Reviewing an antibody interface on a DUF3037 domain protein from Spirosoma

This site poses a mixed chemical problem. Greasy side chains lie beside charged and polar ones, and strands expose backbone groups that want hydrogen-bonding partners. A binder has to bury the first without stranding the second. The target is a DUF3037 domain-containing protein from Spirosoma, and the binder is an antibody Fv made of VH and VL. Structures and outcomes alike are computed, not measured: each effect comes from comparing how a structure prediction model rates the interface with and without the change. Whether any of these designs binds in reality is unknown.

Target sequence: MSSNYAGIQHILDDLDKNSFISQYDVLKYEHTTVKFQLRLQIKFIDQSVLFTNEYIGSTIRKYAFHWQQFDNQSIIRWDNAPHFPKLSSFPHHKHDYRQALEIVTDSVDISLVEVLTYIHNQLTNL
Starting design: VH: QVQLVESGGGVVQPGRSLRLSCAASGFTFSRYIMHWVRQTTGKGLEWVAIIGVNGFIKYYADSVKGRLTISRDNSKNTLYLQMNSLRVEDTALYYCARMTIYPLIGGVGFDIWGQGTMVTVSS VL: DIQMTQSPSTLSASVGDRVTITCRASQSIKSKLAWYQQKPGKAPNLLIYKASNLQSGVPSRFSGSGSGTEFTLTISSLQPDDFATYYCQQQYNLYTFGQGTRVEIK

Computed backbone of the complex, before any changes:
Amino acid sequence: MSSNYAGIQHILDDLDKNSFISQYDVLKYEHTTVKFQLRLQIKFIDQSVLFTNEYIGSTIRKYAFHWQQFDNQSIIRWDNAPHFPKLSSFPHHKHDYRQALEIVTDSVDISLVEVLTYIHNQLTNL
Amino acid sequence: QVQLVESGGGVVQPGRSLRLSCAASGFTFSRYIMHWVRQTTGKGLEWVAIIGVNGFIKYYADSVKGRLTISRDNSKNTLYLQMNSLRVEDTALYYCARMTIYPLIGGVGFDIWGQGTMVTVSS
Amino acid sequence: DIQMTQSPSTLSASVGDRVTITCRASQSIKSKLAWYQQKPGKAPNLLIYKASNLQSGVPSRFSGSGSGTEFTLTISSLQPDDFATYYCQQQYNLYTFGQGTRVEIK
Repeated sequence: MSSNYAGIQHILDDLDKNSFISQYDVLKYEHTTVKFQLRLQIKFIDQSVLFTNEYIGSTIRKYAFHWQQFDNQSIIRWDNAPHFPKLSSFPHHKHDYRQALEIVTDSVDISLVEVLTYIHNQLTNL
Repeated sequence: QVQLVESGGGVVQPGRSLRLSCAASGFTFSRYIMHWVRQTTGKGLEWVAIIGVNGFIKYYADSVKGRLTISRDNSKNTLYLQMNSLRVEDTALYYCARMTIYPLIGGVGFDIWGQGTMVTVSS
Repeated sequence: DIQMTQSPSTLSASVGDRVTITCRASQSIKSKLAWYQQKPGKAPNLLIYKASNLQSGVPSRFSGSGSGTEFTLTISSLQPDDFATYYCQQQYNLYTFGQGTRVEIK
């Protein structure tokens, strides 16, 4: 009955087991009966960094996942800020900075696990 | 069997350009993060650049940033280093190196190296 | 930037000797350190990853220890094949090699 009560410890255990993560820091953690907020900084084996910000309230989930190089050049950002109403995935979207100009495209309602899986595949091409 | 072979070195004047190549064989090149490392007789090993498996993640040592560009062509199993605005201090033996991950214990290592290609920058 | 300093710069030793090489980081790098061996005219060869773990195929007379800022490579009984230059490499922020330690025949 407490499976939904994994909280931060389950997340941190998963990060500790991840061989492509070289280190991480918890920048903010808050978990009450009505909200969950977590901000992480995660460094990967190629020196790139993911900044995470997740908020889960009773009726809404807000997130931003910002993947960048060691020198702060952006790679990909996933978020659901309601700035792109013409996307079929609205409010969920992806900013891709890997091209000469920023490209904003459709994205799923993406989880931290799914972002980490994407980055792992980019780091190891598995 | 597993092998990296560098080429493209030579003698050039300061301010000129060279392109180095690193041919990989005996392993699935597209699954490995790759590096360039250079060495001088007097100064030892110096890391130069890293490139991710899909060619997007790239980062450089401060001493070469803006002048050297790492790239890869996974369809040709080849790593490249484009070297522009060469300086005398870029004179070195240039190695390409494969980085492996240790999934159980963690950590990384440069486990396969080529034999190097010599770049000499002199007037 | 993280500076890596090896000591000694050169070490003379005989076959059978116990050899210890030290590598010091200018700040904590936790355990993110590798050791390489390089013989004359050859490319470097990985010996140790994550400070203390032997790469496959490396003889058990090699061992690594340390964490934080101070690390050692030990050869318990030096063999003729071990006369080479040894480099540490930090992997905490980018990659930086030490200046090398040359192990010579006495």

Numbering runs sequentially along each chain, not by an antibody scheme. In the starting model, VH covers the target's Ile45, Asp46, Trp67 and Ile75 and reaches its C-terminal stretch, Gln122 to Asn125. VL lies along the target's strand residues Ser22, Gln23, Lys43 and Gln47. This design is the first baseline, and each step is compared with the best design so far.

1. The first mutation is VH Phe56Tyr, in CDR-H2. Predicted binding is reduced, and the baseline stands. Phe56 packs against the target's Ile75 and Arg98, while the model gives no reliable placement for Tyr56. The two side chains differ only by a hydroxyl, and the contacts do not show why adding it should cost anything.

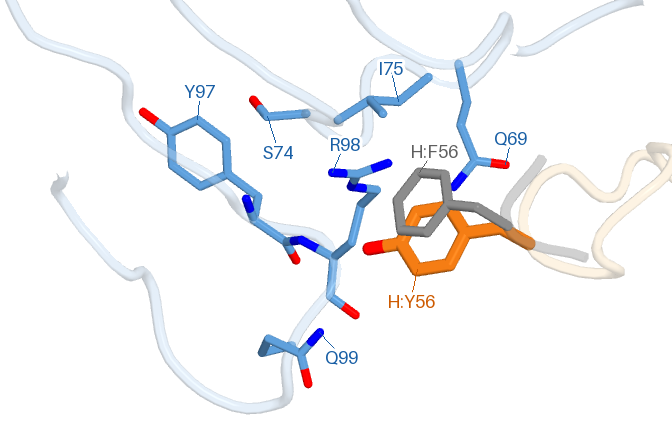
VH Phe56Tyr near target residues Ile75 and Arg98, with the old side chain in gray, the new one in orange and the target in blue. These views use one predicted model apiece and draw its polar contacts as dashes; the text follows the consensus of the predictions, so the two can differ.

2. VL Tyr95Thr, in CDR-L3, is computed to be strongly unfavorable and is not kept. The tyrosine's side chain hydrogen-bonds to the backbone of the target's Ile45 and packs on its Gln47. Threonine keeps a hydroxyl but has no ring and less reach, which probably costs contact here; its own position is not confidently modelled.

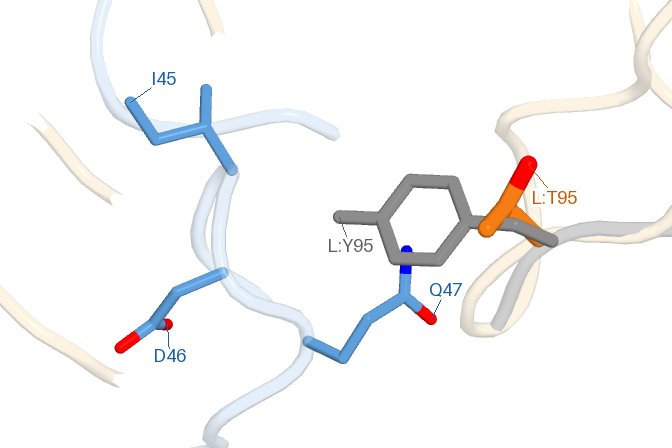
VL Tyr95Thr beside target residues Ile45, Asp46 and Gln47, with the variant laid onto the earlier design's pose.

3. VH Ile33Val, in CDR-H1, underperforms in silico by a wide margin, so the baseline is unchanged. Ile33 only grazes the target's Ile45 and Asp46, and Val33 has no dependable pose. The mutation removes a single methylene group, and contacts this slight do not explain so large a loss.

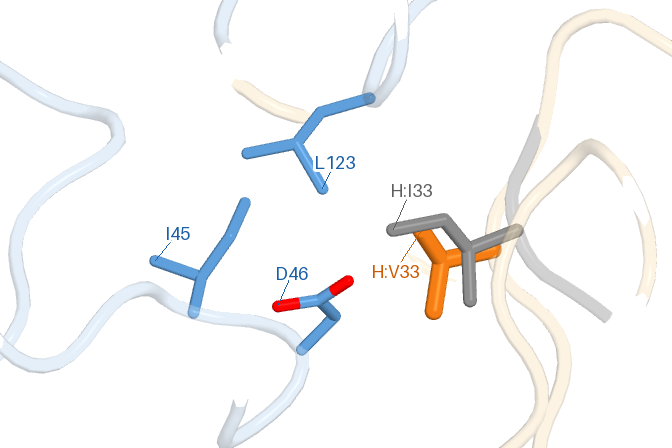
VH Ile33Val near target residues Ile45, Asp46 and Leu123.

4. Two mutations come together: VH Arg31Phe in CDR-H1 and VL Tyr95Trp in CDR-L3. The pair is expected to be a weaker binder and is dropped. Arg31 makes only marginal contact with the target's Thr124 and Leu126, whereas Tyr95 holds the Ile45 backbone and packs on Gln47. Tryptophan keeps an aromatic ring but loses the tyrosine hydroxyl, which may matter. Neither new side chain is placed with confidence, and the two effects cannot be separated.

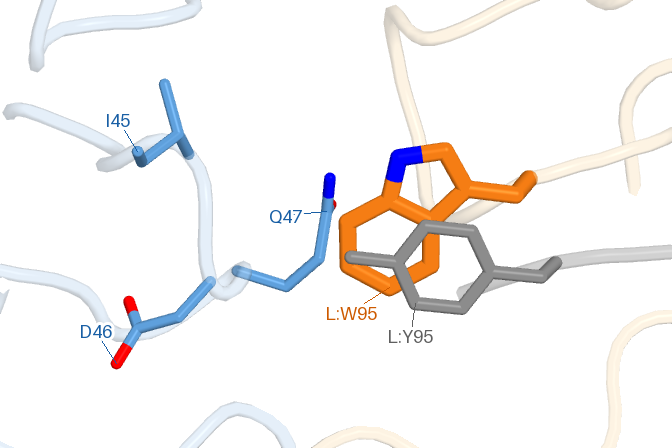
VL Tyr95Trp beside target residues Ile45, Asp46 and Gln47.

5. VH Val53Tyr, in CDR-H2, is predicted to weaken binding severely, and the baseline remains. Val53 packs on the target's Leu123, Thr124 and Asn125. A tyrosine is much larger and more polar, and probably does not fit where a small greasy side chain sat. The model offers no trustworthy pose for it.

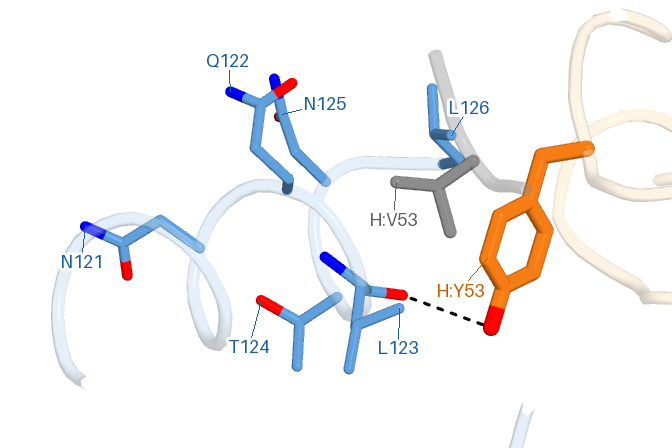
VH Val53Tyr against the target's C-terminal stretch, including Leu123, Thr124 and Asn125.

6. VH Ile33Leu and VH Ile57Val are made together, and the double mutant is computed to be far less favorable than the baseline, which stays. Ile57, in CDR-H2, packs on the target's Asp46, Trp67 and Ile75; Ile33 touches Ile45 and Asp46 only lightly. Valine is smaller than isoleucine and may fill the space at 57 less well. Both new side chains lack a confident position, so the loss cannot be assigned to either.

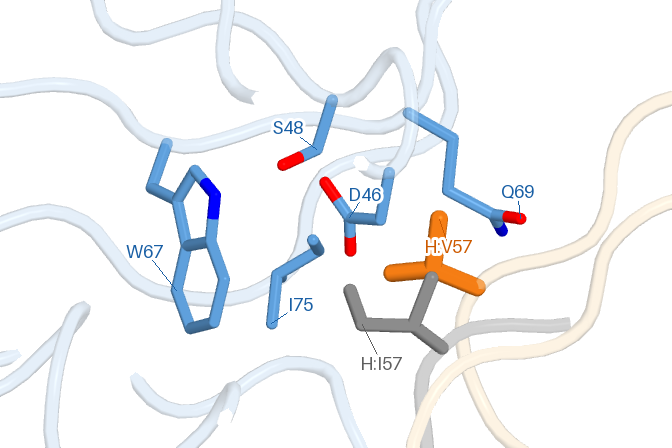
VH Ile57Val near target residues Asp46, Trp67 and Ile75.

7. VL Leu94Ala, in CDR-L3, is predicted to strengthen binding and becomes the new baseline. Leu94 packs on the target's Gln47 and Phe70, and its backbone hydrogen-bonds to Gln47. Alanine gives up the packing but keeps the backbone bond, so the leucine's bulk is apparently not needed. Contacts elsewhere shift both ways: VH Asn54 now bonds to the target's Asn125 and VH Met99 packs on Ile45, while VL Lys32 loses its bond to the Ser22 backbone.

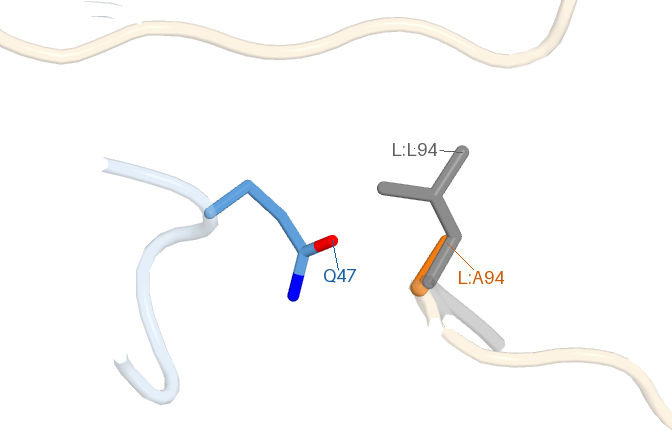
VL Leu94Ala beside target residue Gln47, with the old binder laid onto the new pose.

8. VH Ile101Val, in CDR-H3, outperforms the baseline in silico and replaces it. Ile101 packs on the target's Phe20 and Ile45; Val101 stays on Phe20 but trades Ile45 for Ser19. A slightly smaller nonpolar side chain seems to suit this spot, although the contacts alone do not show why it should be better.

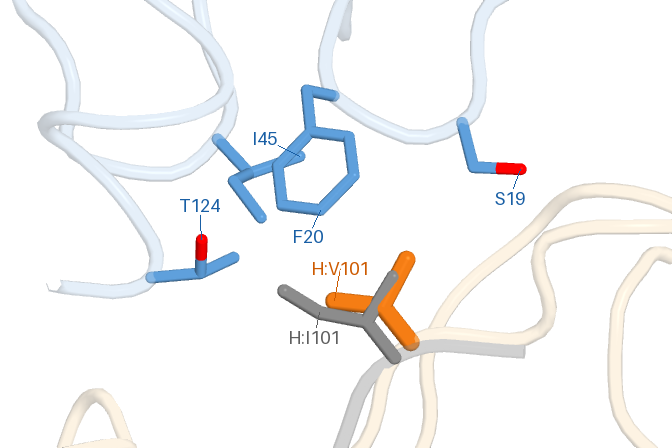
VH Ile101Val near target residues Ser19, Phe20 and Ile45.

9. VL Tyr92Ile and VL Ala94Gly, both in CDR-L3, arrive as a pair. Predicted binding is improved, and both are carried forward. Tyr92 packs on the target's Gln23 while its backbone bonds to Ser22 and Gln23. Ile92 keeps the packing, but its backbone now bonds to Gln47. Gly94 retains the backbone bond to Gln47 that Ala94 made, which again suggests that no side chain is required there. The gain belongs to the pair, since neither mutation is tested alone.

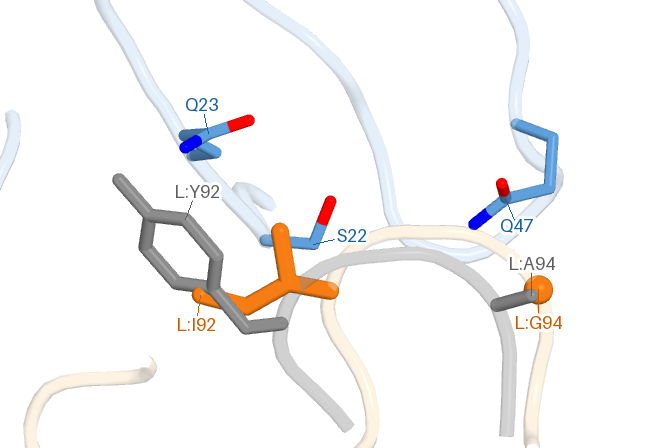
VL Tyr92Ile and Ala94Gly along target residues Ser22, Gln23 and Gln47.

10. VH Ile57His, in CDR-H2, is expected to be a much weaker binder, so the baseline holds. Histidine touches the same target residues as isoleucine did: Asp46, Ser48, Gln69 and Ile75. What differs is its character, and a polar ring is probably a poor substitute for a greasy side chain here. Backbone hydrogen bonds also vanish elsewhere, from VH Tyr102 and Pro103 to the target's Ser19 and from VL Ile92 to Gln47.

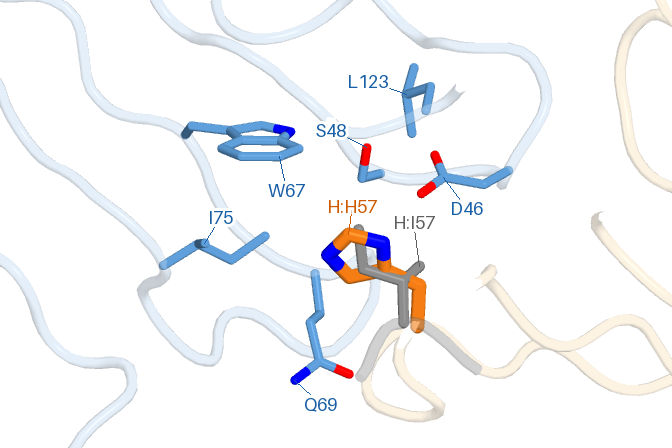
VH Ile57His near target residues Asp46, Ser48, Gln69 and Ile75.

11. VH Asn54Thr and VH Phe56Gln, both in CDR-H2, are tried jointly. They are computed to be unfavorable and are set aside. Thr54 merely brushes the target's Gln122 and Asn125, where Asn54 had hydrogen-bonded to Asn125. Gln56 keeps the backbone bond to Gln69 and packs on Arg98, but it lacks an aromatic ring, which may count against it. How much of the loss comes from each mutation cannot be told.

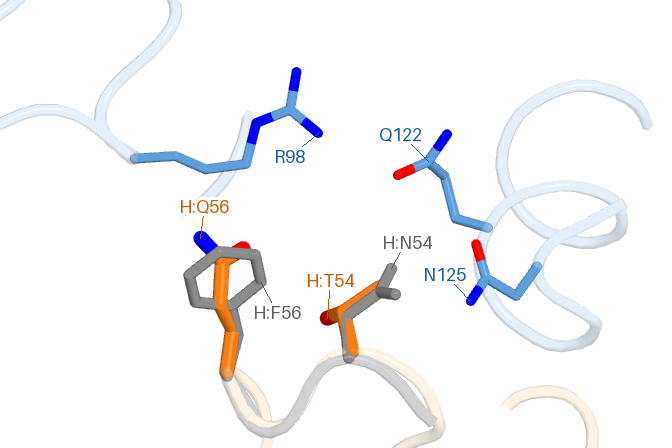
VH Asn54Thr and Phe56Gln near target residues Arg98, Gln122 and Asn125.

12. VH Gly107His in CDR-H3 and VL Tyr95Asp in CDR-L3 are combined, and predicted binding is heavily reduced; the baseline stays. Gly107 only skims the target's Ser19, while the Tyr95 side chain bonds to the Ile45 backbone. Aspartate brings a negative charge and loses the ring, a likely handicap. Neither replacement is confidently placed, and the shares of the two remain unknown.

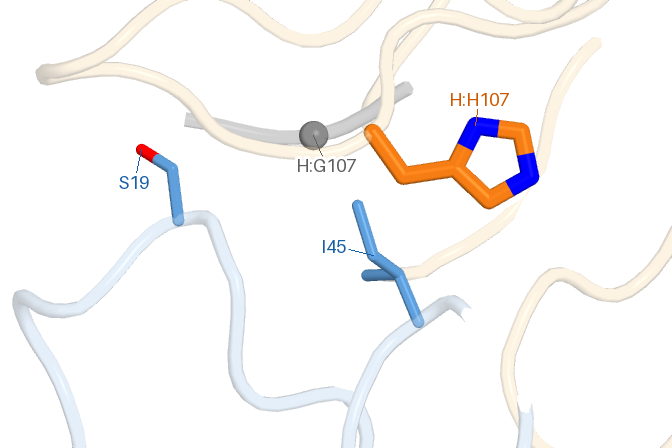
VH Gly107His near target residues Ser19 and Ile45, with the variant laid onto the earlier design's pose.

13. VH Phe56Tyr returns, now alongside VH Pro103Glu in CDR-H3. This pair is predicted to strengthen binding and becomes the baseline. Tyr56 packs on the target's Ile75 and Arg98, where Phe56 was making a backbone bond to Gln69. Glu103 keeps the backbone bond to Ser19 and adds packing on Phe20. Tyr56 alone did worse in step 1, but against a different baseline, so whether Glu103 or the altered surroundings make the difference is open.

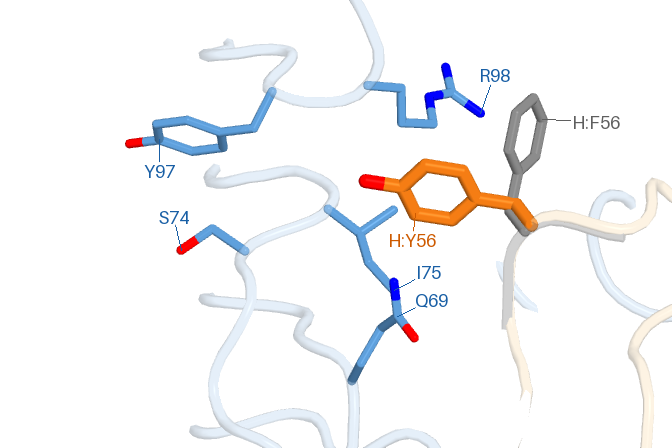
VH Phe56Tyr near target residues Gln69, Ile75 and Arg98.

14. VL Gln91Ser, in CDR-L3, is computed to be strongly unfavorable, leaving the baseline in place. Both side chains make only fleeting contact with the target's Ser22. The one clear change is next door, where the Ile92 backbone bond moves from Gln47 to Ser22. That hardly accounts for the size of the drop.

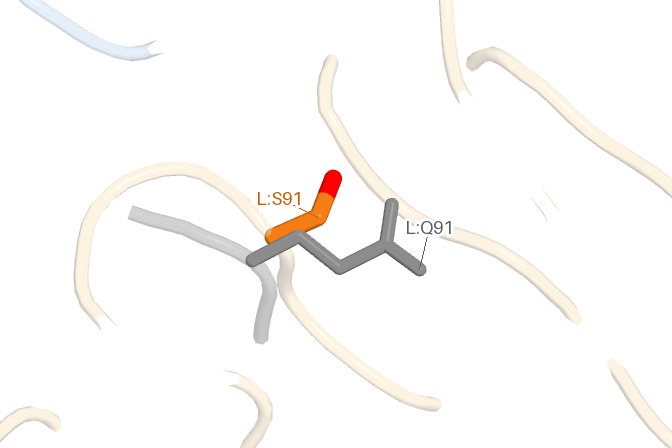
VL Gln91Ser, with no target residue close enough to be drawn.

15. VH Asn54Ser and VH Tyr102Phe together leave predicted binding essentially unchanged, and the baseline is retained. Asn54 has only light contact with the target's Gln122 and Asn125, and Ser54 has no steady contact at all. At 102, the backbone bond to Ser19 gives way to a passing touch. These contacts seem to matter little, unless two opposing effects cancel.

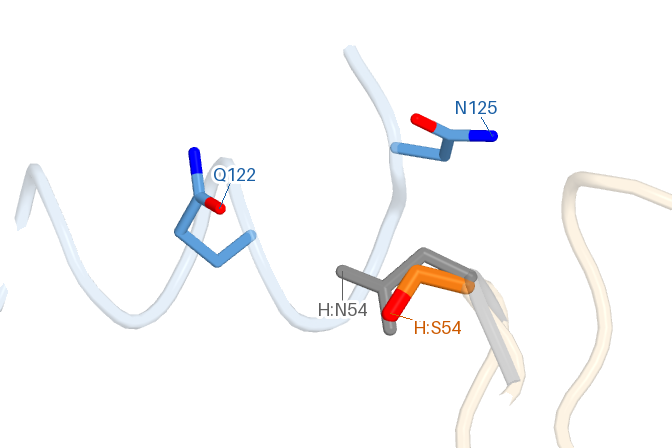
VH Asn54Ser near target residues Gln122 and Asn125.

16. VH Val53His is paired with VH Glu103Pro, which restores the earlier proline. The combination underperforms badly in silico and is not adopted. His53 still packs on Leu123, Thr124 and Asn125 of the target, and its side chain even gains bonds to the backbones of Gln122 and Asn125. Pro103, however, loses both the bond to Ser19 and the packing on Phe20, and VH Ser30 loses its backbone bond to Asn125. A larger, polar ring may suit position 53 poorly, but the two mutations are not separated.

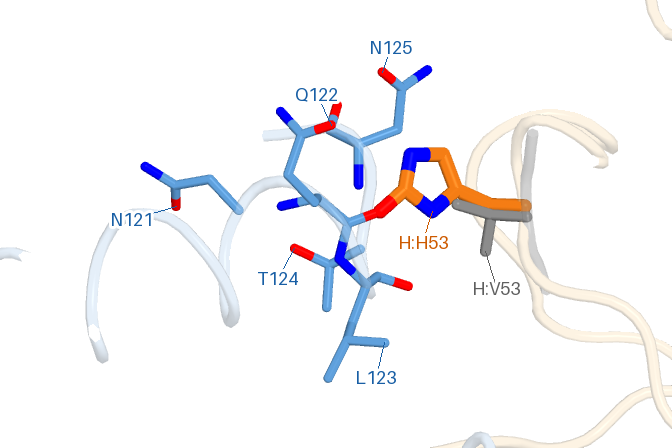
VH Val53His against target residues Gln122, Leu123, Thr124 and Asn125.

The best design overall is therefore the one from step 13. It carries VH Phe56Tyr, Ile101Val and Pro103Glu with VL Tyr92Ile and Leu94Gly, and is predicted to be a far stronger binder than the start, with moderate confidence in its modelled interface.

Final design: VH: QVQLVESGGGVVQPGRSLRLSCAASGFTFSRYIMHWVRQTTGKGLEWVAIIGVNGYIKYYADSVKGRLTISRDNSKNTLYLQMNSLRVEDTALYYCARMTVYELIGGVGFDIWGQGTMVTVSS VL: DIQMTQSPSTLSASVGDRVTITCRASQSIKSKLAWYQQKPGKAPNLLIYKASNLQSGVPSRFSGSGSGTEFTLTISSLQPDDFATYYCQQQINGYTFGQGTRVEIK

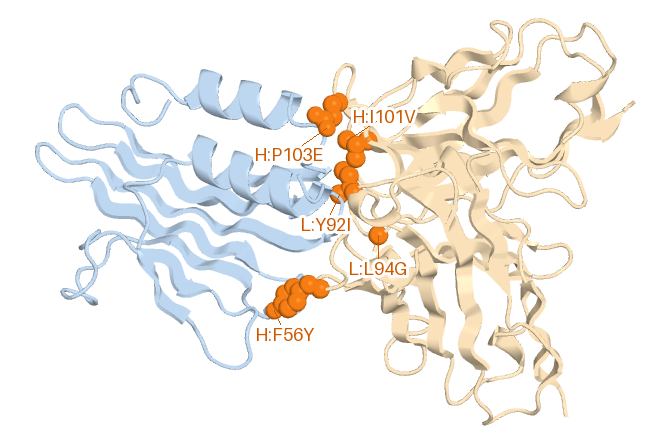
The whole final complex, with the target in pale blue, the binder in pale orange and the side chains that differ from the start as orange spheres.

What the predictions favor is a greasy VH core flanked by VL backbone bonding. VH 57 wants isoleucine against the target's Asp46, Trp67 and Ile75: histidine alone is far worse, and valine fails in a pair. VH 53 favors a small nonpolar side chain facing Leu123 to Asn125, and bulky polar rings are best avoided. VH 33 appears to need isoleucine, for reasons the contacts leave unclear. Valine suits VH 101, near Ser19 and Phe20.

On VL, Tyr95 is the residue to protect. Threonine alone is far worse, and tryptophan and aspartate each lose in pairs, which fits a need for both ring and hydroxyl at the Ile45 backbone. Position 94 does well with almost no side chain, provided its backbone still meets Gln47. Isoleucine at 92 is favored in company with Gly94 and untested without it, and Gln91 should stay, though its role is unexplained.

Some advice is conditional. Tyrosine at VH 56 is favored together with Glu103, having lost alone in the starting design, and VH 54 seems tolerant of serine. VL Lys30, modelled in a salt bridge with the target's Asp16, and VL Asn93, hydrogen-bonded to Lys43, are untested but look sensible to keep.